# Mutating a minibinder against a DUF2188 protein

The target was a DUF2188 domain-containing protein from Caulobacteraceae, possibly a single domain of it.

Target sequence: MVQIISVEPFAHGWAVRQAAVDNPEIFTSGAKAEDAALRLGARLAQAGGATEIRIYLRDGTLGGRFLCPAVEALEA

Starting binder sequence: SSPVRMSKDVREENGRITIEVTIRAGGKEYILEASAPLDENGKPSEEALEFMRRLLELARRLFDDLEAERERARAARREFEERNQ

Predicted complex (target, then binder):
Amino acid sequence: MVQIISVEPFAHGWAVRQAAVDNPEIFTSGAKAEDAALRLGARLAQAGGATEIRIYLRDGTLGGRFLCPAVEALEA
Amino acid sequence: SSPVRMSKDVREENGRITIEVTIRAGGKEYILEASAPLDENGKPSEEALEFMRRLLELARRLFDDLEAERERARAARREFEERNQ
Repeated sequence: MVQIISVEPFAHGWAVRQAAVDNPEIFTSGAKAEDAALRLGARLAQAGGATEIRIYLRDGTLGGRFLCPAVEALEA
Repeated sequence: SSPVRMSKDVREENGRITIEVTIRAGGKEYILEASAPLDENGKPSEEALEFMRRLLELARRLFDDLEAERERARAARREFEERNQ
């Protein structure tokens, strides 16, 4: 199961949206929104499986993706 | 355990530039990808360039964080083994 976190333009700031949470967290800084999304994504990938973070640009287009796949630890 | 590894791939194809950074740590593979169209002069927009710069900074930070966590786990394992041998 792949979990999605999105960083999207919202009014004069940025929203970090998580599929399991109805209310997005709002930031005035895109860099802070990105950092929060990455930290959240890392935590979700550890606990709940693969996570994809989608970062949108101010014009609404997708600028990039950060993929944190859940992969079982390889034997040493 | 294996050290954290990072690789970078930059491609220009079909009027687009793509940067893909892969980080491997502890049996996990993290992929950070940015892609943007190139204008008629072969340049991405300033916004896309700025995002790509941030992507590289984040990849470095992620690499450092994962390596720090690996080192902490190794140190904890040594302490446990010394006290419980």

Every structure and binding outcome here was computed, with no affinity measurements behind it.

## The binder's third strand and helix

The first trial, K28W, lowered computed binding. It replaced the flexible, charged Lys28 on the binder's third strand with a bulky aromatic residue. Neither version could be placed reliably on the target, so contacts offered no explanation.

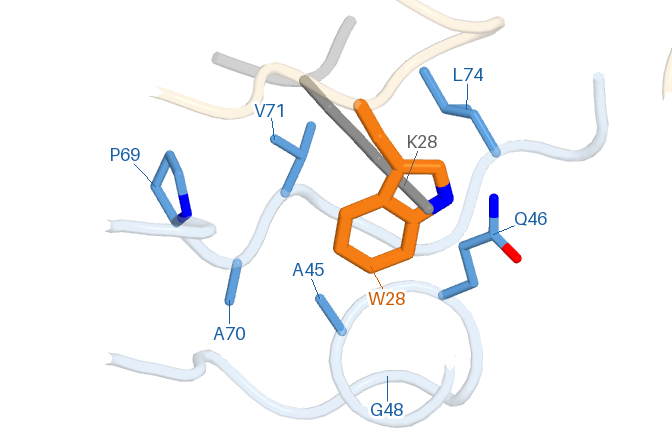
K28W near target Gln46, Pro69 and Val71, with the old side chain in gray, the new one in orange and target residues in blue. The close-ups each come from a single predicted structure, whose polar contacts are dashed; the text goes by what most predictions agree on, which may be fewer bonds.

Together, E33T and R54Y made the starting design less likely to bind, by the model. They removed a negative charge from the third strand and a positive one from the helix. The binding geometry remained uncertain, and neither mutation could be blamed alone.

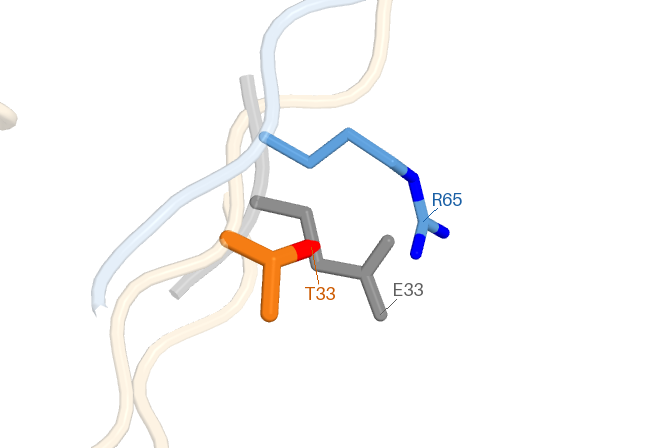
E33T beside target Arg65.

Computed binding also went down with L32D. Aspartate is charged and generally suits a strand less well than leucine does, but without a dependable complex that was only a possible cause.

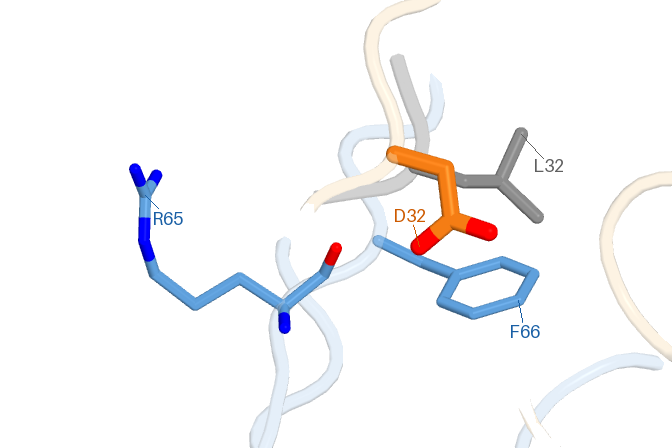
L32D with target Arg65 and Phe66.

The next trial, E33S, reduced predicted binding as well. The binder's Glu33 gave way to a short, neutral side chain, again with no trustworthy contacts to compare.

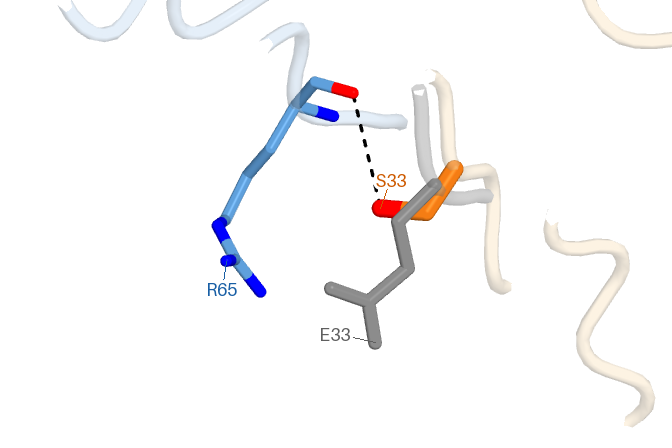
E33S next to target Arg65.

L55R left the design less likely to bind in the model. It put a charge in place of a hydrophobic helix residue, and the binder's placement stayed unresolved.

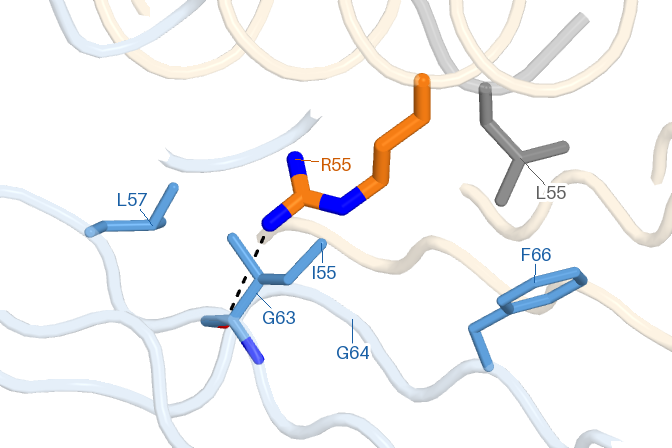
L55R near target Ile55, Leu57 and Phe66.

With K28Y, computed binding was about level. Tyrosine settled the geometry no better than lysine had, and the starting sequence remained the best design so far.

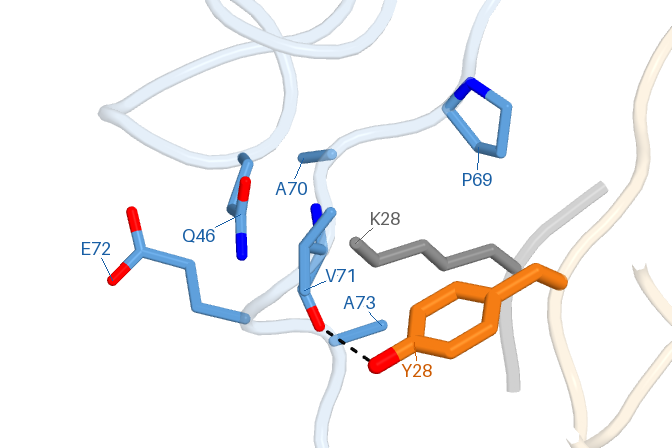
K28Y near target Gln46, Pro69 and Val71.

K28L sent computed binding sharply up and became the best design so far. The binder now took a credible position on the target, with its Leu28 resting against target Pro69. Since tryptophan had hurt and tyrosine had made little difference, removing lysine's charge was evidently not enough. The site seemed to prefer a moderately sized aliphatic side chain against proline's nonpolar ring.

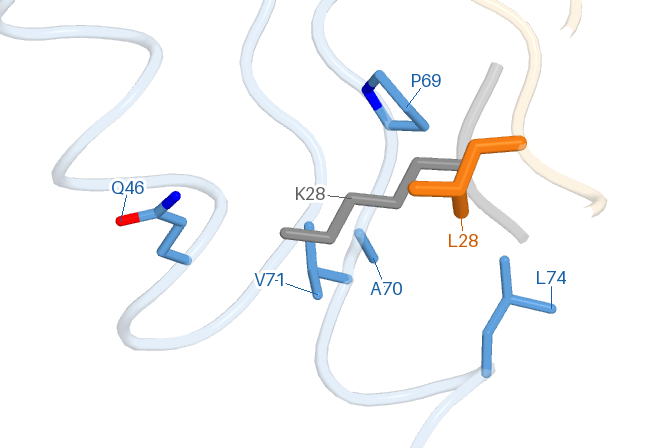
K28L with target Pro69, Val71 and Leu74.

## Along the helix and a nearby loop

Adding L56P brought another large rise in computed binding, and the mutation was kept. This was surprising, because proline usually disrupts helices and neither residue at binder position 56 touched the target consistently.

The contacts changed elsewhere. Binder Leu62 met target Cys68, binder Asp65 met target Arg39, and binder Leu66 met target Ala42, while binder Phe51 lost contact with target Glu34. Proline may have adjusted the helix so that its later turns lay closer to the target.

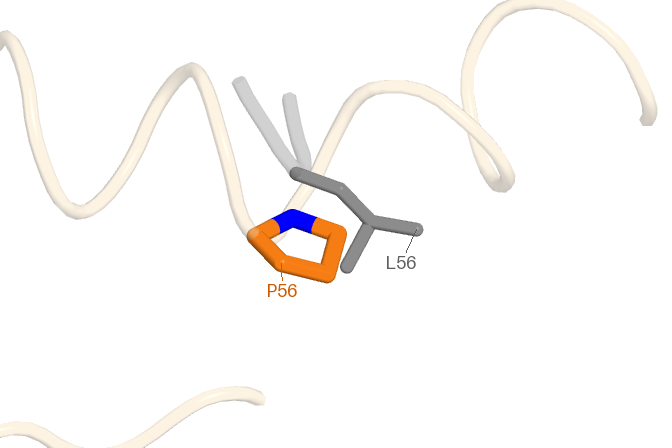
L56P, with no target residue close enough to be drawn.

The pair R54E and L58V made binding far less likely, by the model. In the best design so far, binder Arg54 formed a salt bridge with target Glu34, and binder Leu58 lay against target Glu34 and Phe66. The variant could no longer be placed reliably. Charge repulsion and valine's shorter reach were both plausible causes, which this trial could not separate.

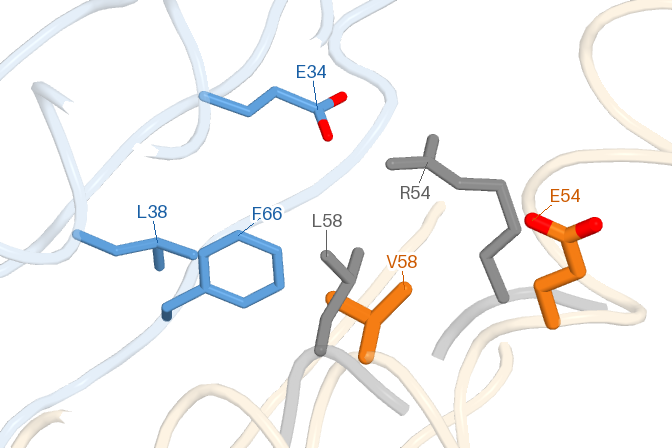
R54E and L58V with target Glu34, Leu38 and Phe66.

Computed binding went up with S45E and E69Q, and both were carried forward. The binder's Glu69 had touched target Ala42, Arg43 and Gln46, whereas Gln69 used its amide to hydrogen-bond with Gln46. In the binder's loop, Ser45 had lacked a consistent partner, and Glu45 now sat near target Asp59, a seemingly unfavorable pairing of like charges.

Meanwhile, binder Glu47 lost its own close approach to Asp59. Binder Phe51, Arg54 and Leu58 gained contacts with target Glu34, Ala31 and Asp35, respectively, while Phe51 left target Leu57 and binder Leu62 left target Cys68. The gain could not be assigned to either mutation alone.

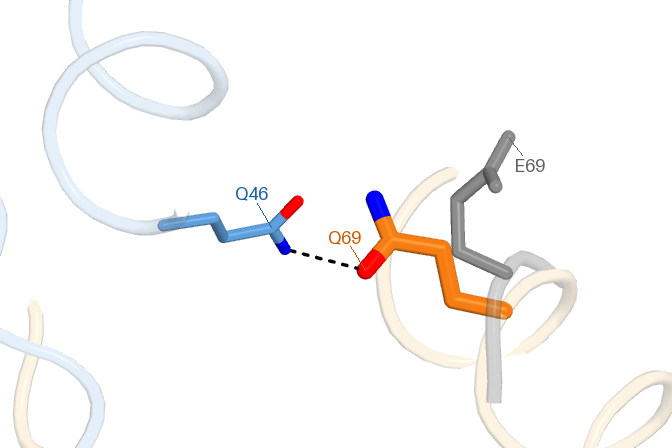
E69Q beside target Gln46, with the old binder laid onto the new pose.

## Around target Phe66

L62V lowered computed binding relative to the new best design so far. Binder Leu62 had leaned on target Leu38, but Val62 touched target Phe66 instead. Contacts from binder Tyr30 to target Cys68 and from binder Leu58 to target Asp35 disappeared too. Leucine's extra length, or its greater ease in a helix, may have kept this surface seated.

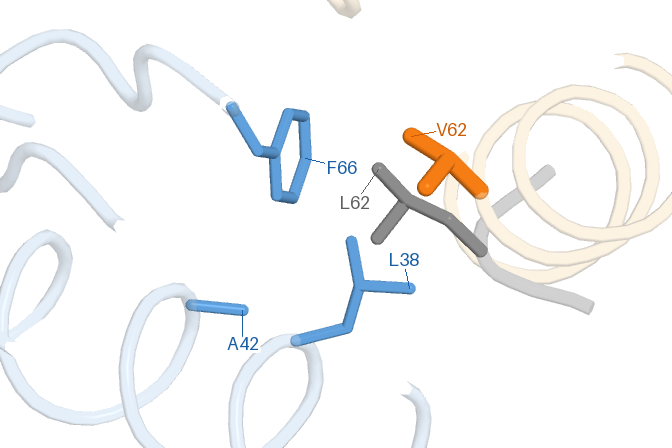
L62V among target Leu38, Ala42 and Phe66.

After F51H, the model rated binding much less likely. The binder's Phe51 had nestled against target Glu34, Ile55, Gly63 and Phe66, whereas the histidine variant had no convincing position on the target. A smaller, more polar ring was probably a poor match for this largely nonpolar patch.

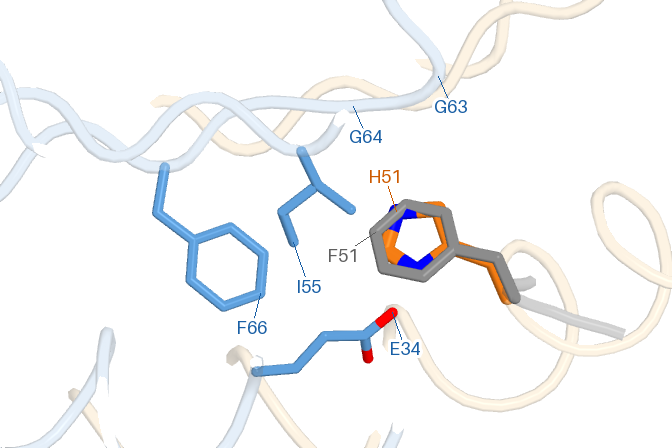
F51H with target Glu34, Ile55, Gly63 and Phe66.

L32W caused a steep fall in computed binding. From the third strand, binder Leu32 had fitted against target Leu38 and Phe66, and with tryptophan no dependable complex emerged. Taken with the earlier aspartate result, this suggested a need for a hydrophobic side chain of limited size.

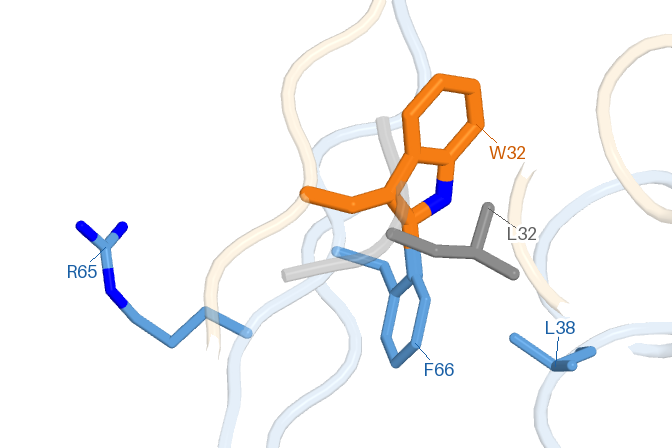
L32W beside target Leu38, Arg65 and Phe66.

## Target Asp35 and Arg65

R61E drove computed binding far down. Binder Arg61 had lain against target Asp35 and formed a salt bridge with it. The variant's placement was uncertain, but the likely problem was that glutamate turned this attraction into repulsion.

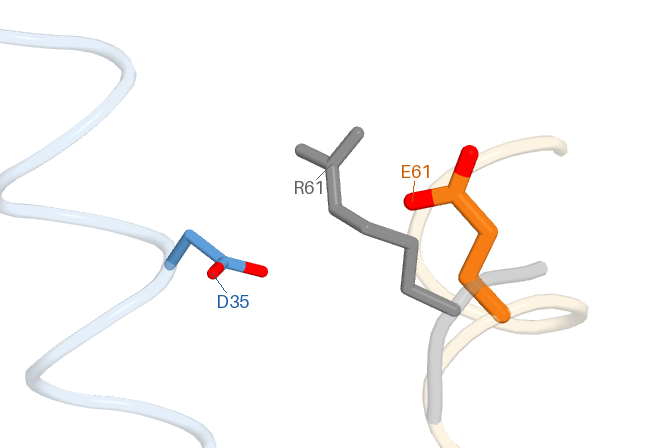
R61E near target Asp35, with the variant laid onto the earlier design's pose.

E33S, now tried on the best design so far, made it much less likely to bind, by the model. Binder Glu33 had held target Arg65 through both a backbone hydrogen bond and a salt bridge, and serine kept only the backbone bond. On the helix, binder Leu58 lost its packing against target Glu34 and Asp35, as did binder Arg61 against Asp35. Every trial that removed Glu33 had fared worse, suggesting that its charge mattered beyond the strand pairing.

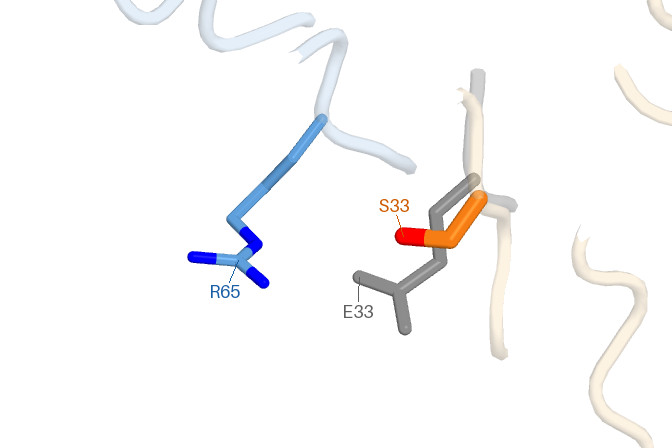
E33S with target Arg65.

## Along the target's edge strand

Combining I31T and F51L reduced computed binding. Binder Thr31 preserved the backbone hydrogen bond to target Leu67 but lost isoleucine's packing against it. Binder Leu51 still reached target Ile55 and Gly63, though no longer Glu34 or Phe66.

Binder Leu62 gained a contact with target Cys68, and binder Leu66 and Gln69 met target Ala42. However, Gln69 lost its hydrogen bond to target Gln46, and binder Arg54 and Leu58 parted from target Ala31 and Asp35, respectively. Either mutation could have contributed.

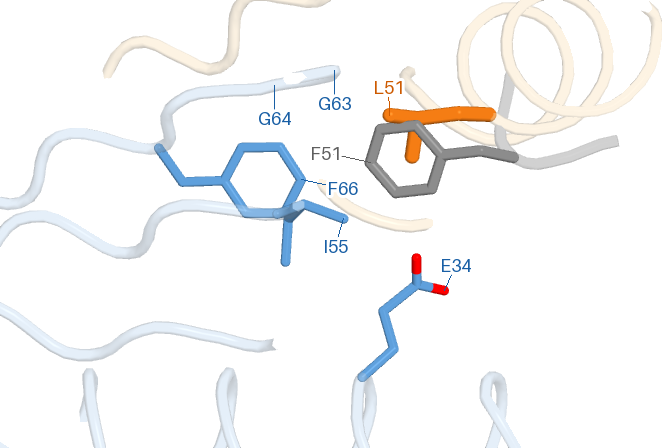
F51L near target Glu34, Ile55, Gly63 and Phe66.

On its own, F51L also lowered predicted binding. Of phenylalanine's partners on the target, leucine retained just Gly63. Binder Leu62, Leu66 and Gln69 picked up target Cys68, Ala42 and Arg43, respectively, and binder Glu45 moved away from target Asp59. Against that, binder Tyr30 lost target Cys68 and binder Arg54 lost target Ala31. Alongside the histidine result, this implied that position 51 benefited from both the breadth and the nonpolar character of a phenyl ring.

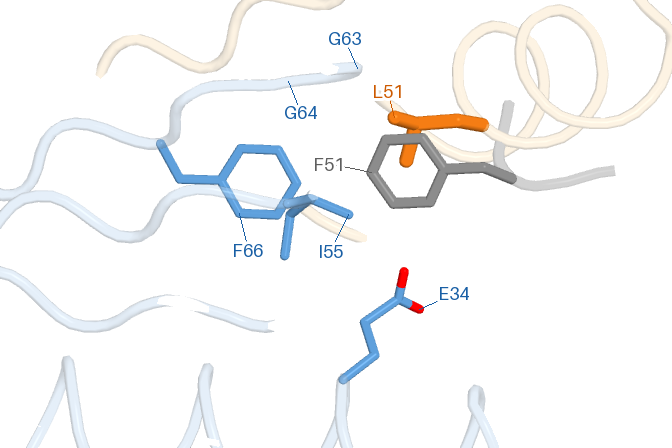
F51L with target Glu34, Ile55, Gly63 and Phe66.

## The whole interface

The best design overall carried K28L, S45E, L56P and E69Q, and its computed binding was far above that of the start.

Final binder sequence: SSPVRMSKDVREENGRITIEVTIRAGGLEYILEASAPLDENGKPEEEALEFMRRLPELARRLFDDLEAQRERARAARREFEERNQ

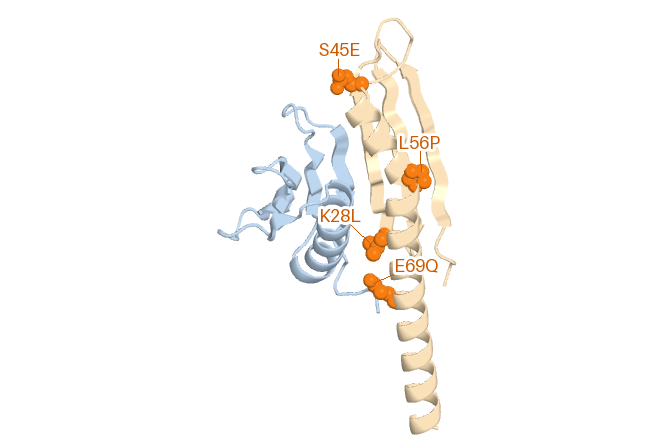
The final complex, with the target in pale blue, the binder in pale orange and side chains that differ from the start as orange spheres.

The predictions favored a binder that paired a strand with the target's edge and laid a helix alongside it. In the confidently modelled final complex, binder Ile31, Glu33 and Ser35 made backbone hydrogen bonds to target Leu67, Arg65 and Gly63, respectively.

Around that pairing, the model preferred well-fitted hydrophobic side chains: binder Leu28 against target Pro69 and Val71, binder Leu62 against target Leu38, and binder Leu32, Phe51, Leu55 and Leu58 around target Phe66. Complementary charges flanked them, with binder Glu33, Arg54, Arg61 and Asp65 bridging to target Arg65, Glu34, Asp35 and Arg39, in that order. Binder Pro56 appeared to help indirectly, while Glu45 and Gln69 were supported only as a pair.

The predictions argued against aromatic residues in place of leucine at binder position 28, bulk or negative charge at 32, and smaller side chains at 51 or 62. They also disfavored removing the negative charge that met target Arg65, or turning acidic residues toward target Glu34 and Asp35.